Designing a nanobody against the toxin RelE

How does a nanobody grip a surface where greasy side chains lie among charged ones? That was the problem posed by the strands and helices of this site on the addiction module toxin RelE: burying hydrocarbon pays, but burying a charge without a partner costs. All structures and outcomes here were computed from models of the interface, and none was measured.

The target sequence: MIYELAFDHRALKEWQKLGHTVREQFKKKLSERLINPRVPAAKLHGHTDRYKIKLRASGYRLVYQVIDEKVVLLVISVGKREGSDVYHMADTR

The starting nanobody: QVQLVESGGGLVQPGGSLRLSCAASGRLLLSNIINWVRQPPGKGLEWVSGIYNYGGTTTYADSVEGRFTIIRDNDKKMVYLQMTSLKTEDTAVYYCARTDILEEELVYEGQGTQVTVSS

The two are predicted to dock like this:
Amino acid sequence: MIYELAFDHRALKEWQKLGHTVREQFKKKLSERLINPRVPAAKLHGHTDRYKIKLRASGYRLVYQVIDEKVVLLVISVGKREGSDVYHMADTR
Amino acid sequence: QVQLVESGGGLVQPGGSLRLSCAASGRLLLSNIINWVRQPPGKGLEWVSGIYNYGGTTTYADSVEGRFTIIRDNDKKMVYLQMTSLKTEDTAVYYCARTDILEEELVYEGQGTQVTVSS
């Protein structure tokens, strides 16, 4: 089963500000997650069906939510890990 | 595959209004963006406006913001460009084009629709 990708409108703006190299790295990982979105090691605690993608070299993080009823992987936020900003932004969404 | 077909172009006077139509056949992905782009005489393609399929967020080039409105009708599978306060600089062939958040290449296959703004 392949999930459809969607972006929260705020996450879309954050995505558009990423450099090309960072977007390409996330694109590869998102393609894998669209096939198998539930990765236990990436699950965020305290949230229903939210997961993270980390880019270790650049320090970027992406948070997504799995919506099984609609077969959608919804990107909630994307940004640098510094100060946990990406996770704080996701919590308000 | 999605096909996009433009229509509704014509000749209008400066200050006039015109609505362009884009008929979509096939299935649009939630990650798709439907765009209007234009090619003025003797110039390259210029992006005009876009609408994100998921949630309907709209974007506009600075040169058209406040004058043009992109509108989507999901039931009819149509996207419109409502143009008002038209200027001679808006003269161009207008194309409806698809992009995707993950694949940013513009995809368009229509012949375009001519808009001419002239006294």

Numbering runs sequentially along each chain, without an antibody scheme. Each step edited the best design so far, the incumbent.

Step 1. As a result of I to Y at position 101 and L to E at 102, predicted affinity fell sharply. Binder I101 had rested against target F7, L12 and W15, and binder L102 against target L5 and K27. No reliable pose emerged; perhaps this largely oily patch resisted the added bulk or charge.

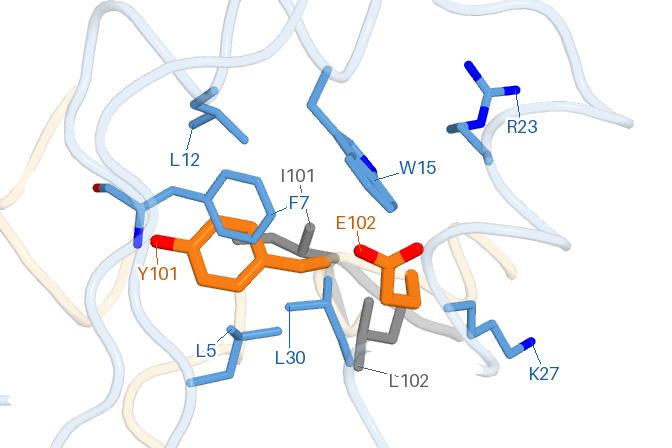
I to Y at 101 and L to E at 102, overlaid on the earlier pose near target F7, W15 and K27, with old side chains gray, new ones orange and target residues blue. Throughout, dashed lines are the polar contacts of just the one model drawn; some don't hold up in repeat predictions, and the text doesn't count them.

Step 2. Following L to H at position 29 and S to M at 31, the modelled complex was far less stable. Binder L29 had only grazed target E4, while binder S31 had hydrogen-bonded to target L5, backbone to backbone. Methionine may have crowded that pairing, but the variant's placement was uncertain.

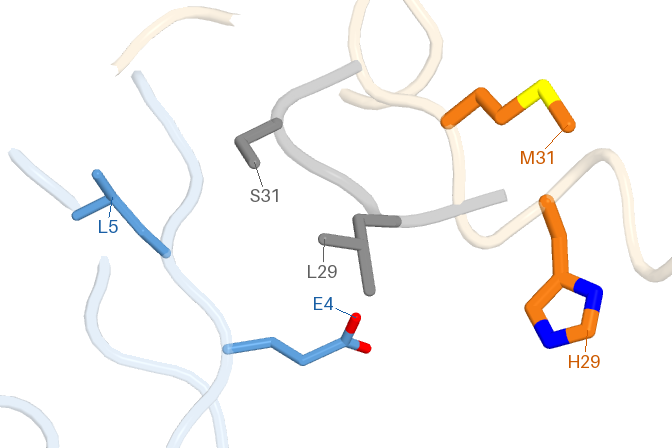
L to H at 29 and S to M at 31, overlaid on the earlier pose near target E4 and L5.

Step 3. With I to L at position 101 and E to R at 103, the nanobody was predicted to bind much like the incumbent, which stayed. Leucine kept target F7 and L12 but lost W15, arginine found no lasting partner, and binder E104 lost its salt bridge to target R23. Neither lost contact seemed essential.

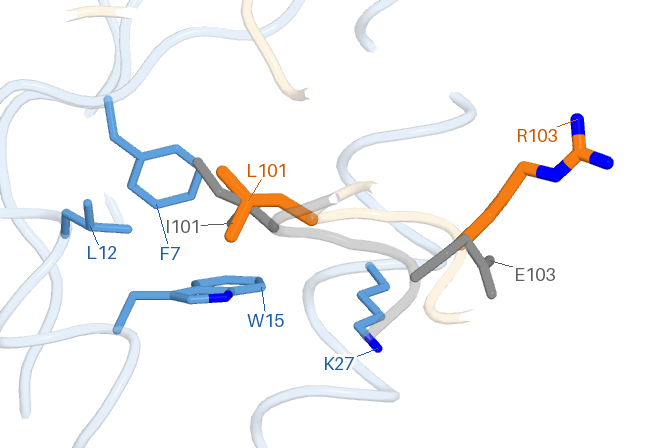
I to L at 101 and E to R at 103, with target F7, L12, W15 and K27.

Step 4. The edits L to Y at position 30 and Y to W at 54 raised predicted affinity. Tyrosine traded target A6 for V72 and added a backbone hydrogen bond with E4. Tryptophan gave up target F7, kept A6 and L74, and reached K70 and V72. Broader rings plausibly covered these strands better, and both edits were carried forward.

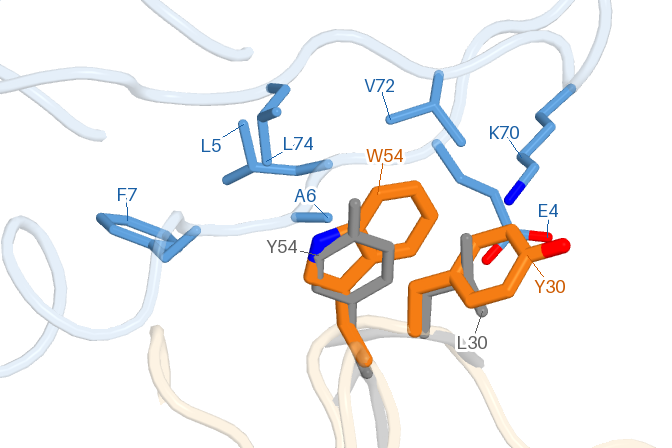
L to Y at 30 and Y to W at 54, with target E4, A6, K70, V72 and L74.

Step 5. After L to A at position 29 and Y to N at 30, the computed complex was much less stable. Alanine, like leucine, scarcely met target E4. Asparagine gained a hydrogen bond to E4 but lost target V72, suggesting that a polar contact could not replace the ring's packing.

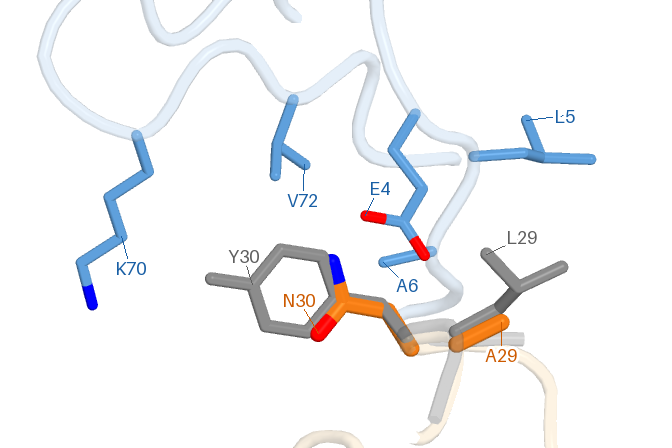
L to A at 29 and Y to N at 30, with target E4 and V72.

Step 6. Swapping Y to D at position 30 and I to L at 101 gave a far weaker predicted binder, with no trustworthy pose. Leucine had been tolerated in step 3, so suspicion fell on aspartate, which removed the ring from target V72 and could repel target E4.

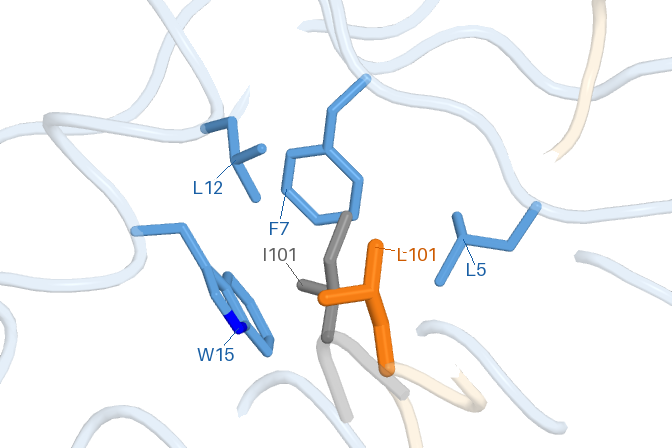
I to L at 101, with target F7, L12 and W15.

Step 7. With R to K at position 27, Y to W at 52 and L to F at 102, expected affinity dropped steeply. Binder R27 had formed a salt bridge with target E4, and the other two positions had both touched target F7. Larger rings may not have fitted, but without a dependable pose the cause stayed open.

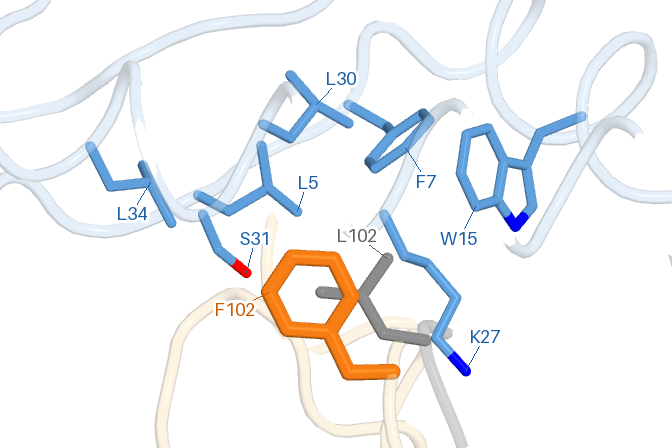
L to F at 102, with target L5, F7, W15 and K27.

Step 8. Following W to F at position 54 and T to S at 57, the modelled complex was less stable. Phenylalanine held target A6 and L74 but lost K70 and V72, while position 57 still just brushed target H9. The smaller ring was the likelier cause.

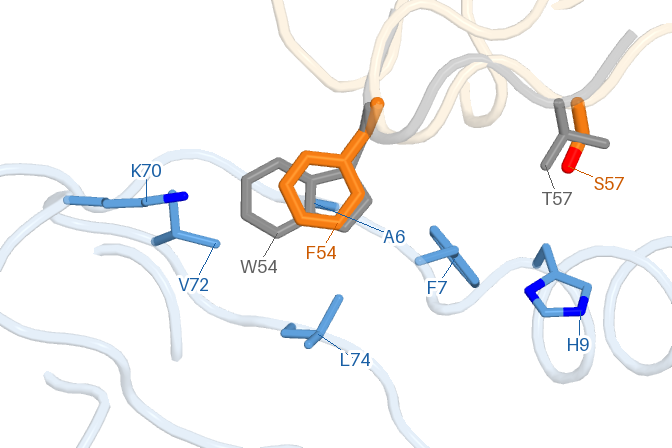
W to F at 54 and T to S at 57, with target H9, K70, V72 and L74.

Step 9. Introducing L to I at position 29, Y to F at 52 and T to Q at 57 left a much weaker predicted binder. Isoleucine settled against target E4 and glutamine against target H9. Phenylalanine, lacking a hydroxyl, lost both the hydrogen bond and the packing with target F7, keeping only L12. Those losses may have outweighed the gains.

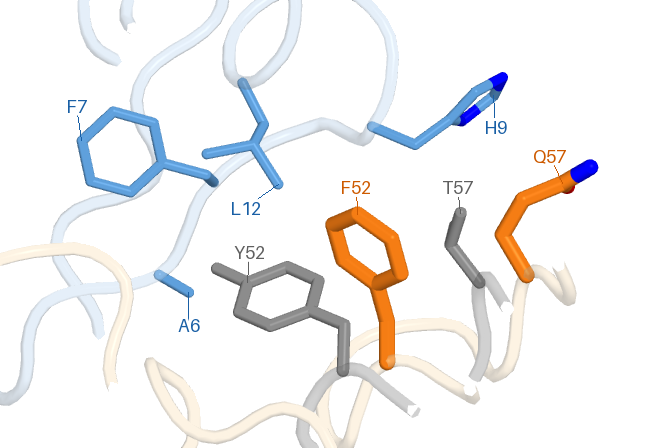
Y to F at 52 and T to Q at 57, with target F7, H9 and L12.

Step 10. As a result of Y to L at position 52, G to D at 55 and E to D at 104, computed affinity increased. Leucine also surrendered target F7, but lay against H9 as well as L12. Binder D55 hydrogen-bonded to target H9 where glycine had offered nothing steady, and binder D104 had no regular partner. Engaging the histidine probably compensated, and all three edits were kept.

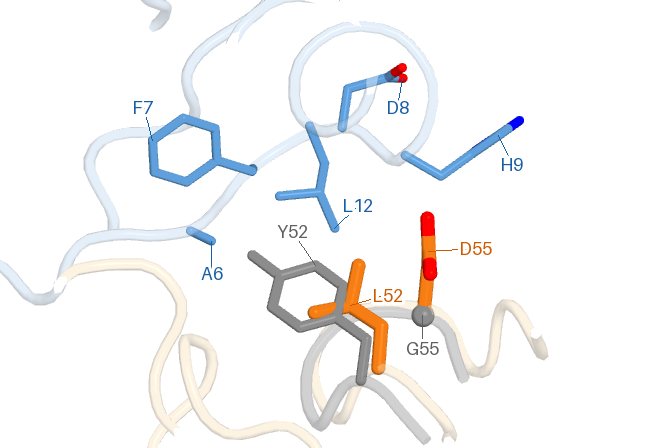
Y to L at 52 and G to D at 55, with target F7, H9 and L12.

Step 11. After L to Y at position 52, W to Y at 54 and D to G at 55, the predicted complex lost stability. The bond to target F7 returned, and binder E103 gained a salt bridge with target K27. Apparently neither repaid the lost contacts with target H9, I67, K70 and V72.

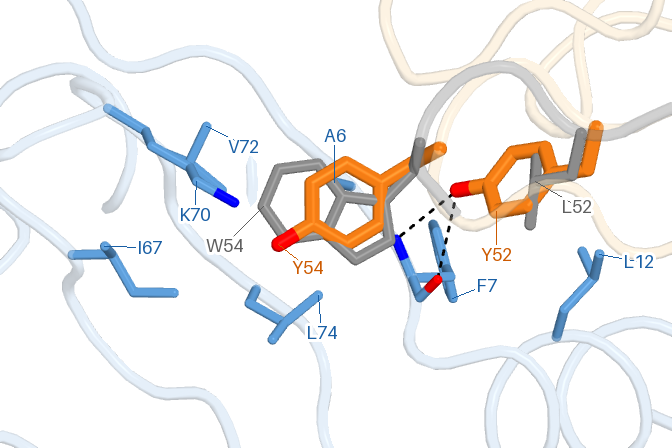
L to Y at 52 and W to Y at 54, with target F7, I67, K70 and V72.

Step 12. Given L to Y at position 52, W to Y at 54 and T to S at 57, the nanobody was expected to bind far more weakly. Position 52 exchanged target H9 for F7, position 54 lost target I67 and K70, and serine hardly reached H9. The contacts did not clearly explain why this cost more than step 11.

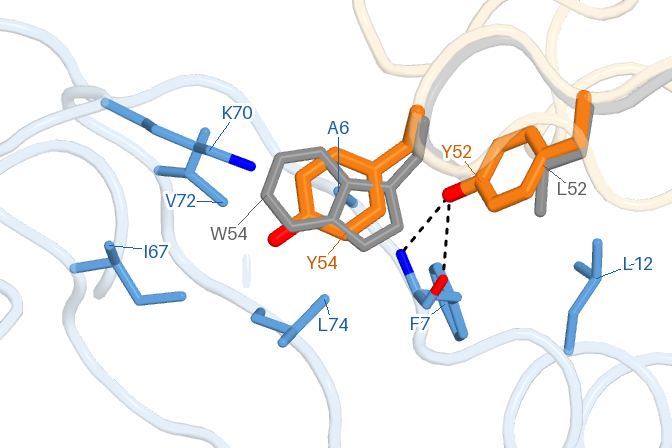
L to Y at 52 and W to Y at 54, with target F7, L12, I67 and K70.

Step 13. With I to M at position 34 and I to V at 101, predicted affinity rose, and both edits joined the incumbent. Position 34 made no consistent target contact either way, and valine touched target F7 and L12 just as isoleucine had. Binder T57 gained a hydrogen bond to target H9, so the benefit may have been indirect.

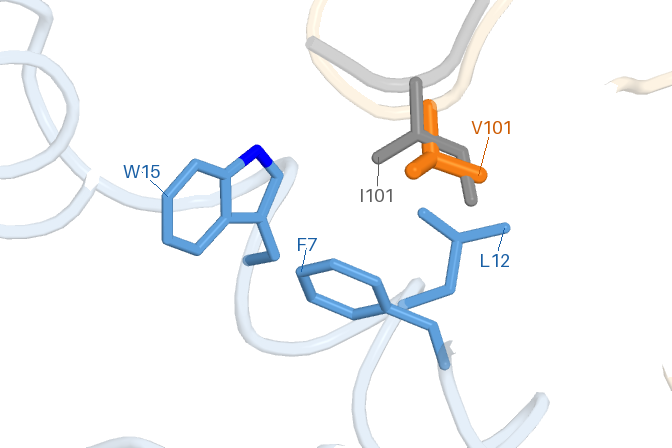
I to V at 101, with target F7, L12 and W15.

Step 14. Following Y to A at position 30 and L to Y at 52, the modelled complex was far less stable. Alanine kept the backbone bond with target E4 but lost the packing on E4 and V72, and tyrosine again traded target H9 for F7. Binder L29 also left E4, and binder D55 and T57 lost their bonds to H9, suggesting a wider shift.

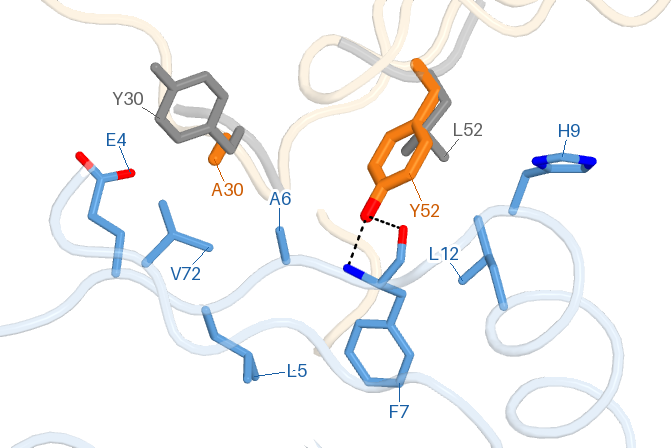
Y to A at 30 and L to Y at 52, with target E4, F7, H9 and V72.

Step 15. Swapping Y to F at position 30 and T to P at 57 produced a much weaker predicted binder. Phenylalanine held neither target E4 nor V72. Proline still touched target H9 but could not hydrogen-bond as threonine had, and binder D55 lost its bond too. Either edit could have been responsible.

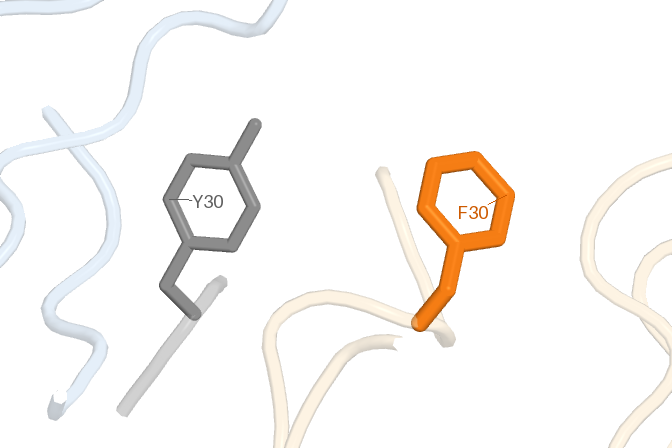
Y to F at 30, with the old binder overlaid on the new pose and no target residue near enough to draw.

Step 16. After L to F at position 29 and D to G at 55, computed affinity plunged, and the variant could not be placed reliably. Glycine removed a hydrogen-bonding partner for target H9, and phenylalanine may have been too bulky where leucine had met target E4.

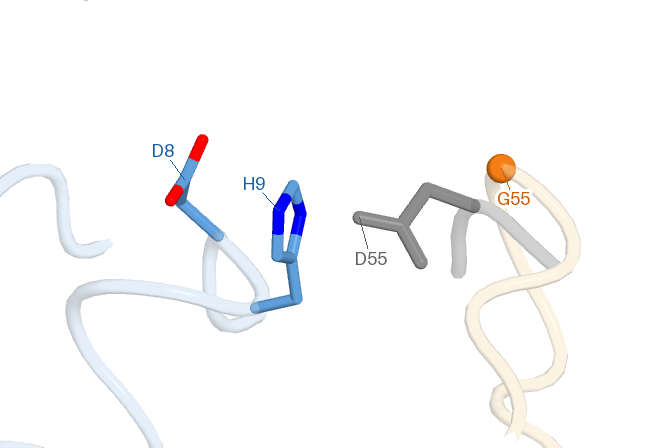
D to G at 55, overlaid on the earlier pose near target D8 and H9.

Step 17. Following W to N at position 54 and T to D at 57, the predicted complex was much less stable, with no credible pose. Asparagine presumably could not cover tryptophan's broad patch, and aspartate put a second negative charge near binder D55, where threonine had bonded to target H9.

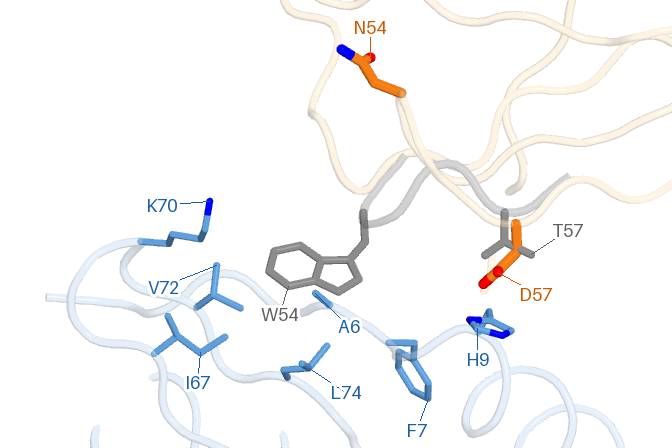
W to N at 54 and T to D at 57, overlaid on the earlier pose near target H9, I67, V72 and L74.

The best design came from step 13 and was predicted to bind far better than the start, through a confidently modelled interface.

Its sequence: QVQLVESGGGLVQPGGSLRLSCAASGRLLYSNIMNWVRQPPGKGLEWVSGILNWDGTTTYADSVEGRFTIIRDNDKKMVYLQMTSLKTEDTAVYYCARTDVLEDELVYEGQGTQVTVSS

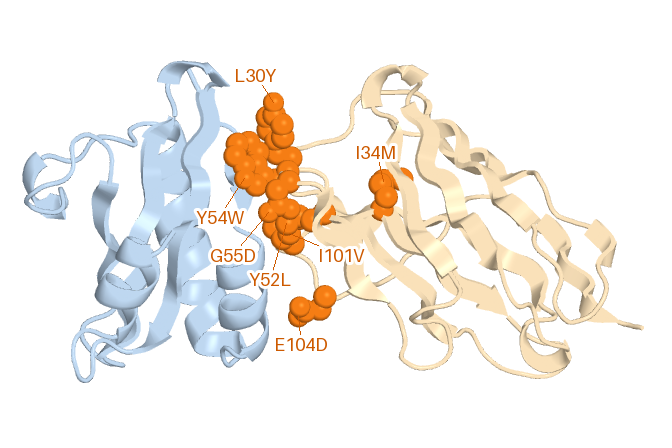
The whole final complex, with the target pale blue, the binder pale orange and side chains that differ from the start as orange spheres.

So what did this target want? Along its strands, the predictions favored large aromatics: binder Y30 against target E4 and V72, and binder W54 across target A6, I67, K70, V72 and L74. Binder R27 and L29 added a salt bridge and packing at E4. Around target H9, they favored leucine at 52 with hydrogen-bonding aspartate at 55 and threonine at 57. Aliphatic side chains suited the remaining patch, with binder V101 on target F7 and L12, and binder L102 on target L5, F7, W15 and K27.

The predictions disfavored designs that shrank 30 or 54, gave up the bonds to H9, or put rings or charge at 101 and 102. Since every step combined edits, those preferences for individual positions remained inferences.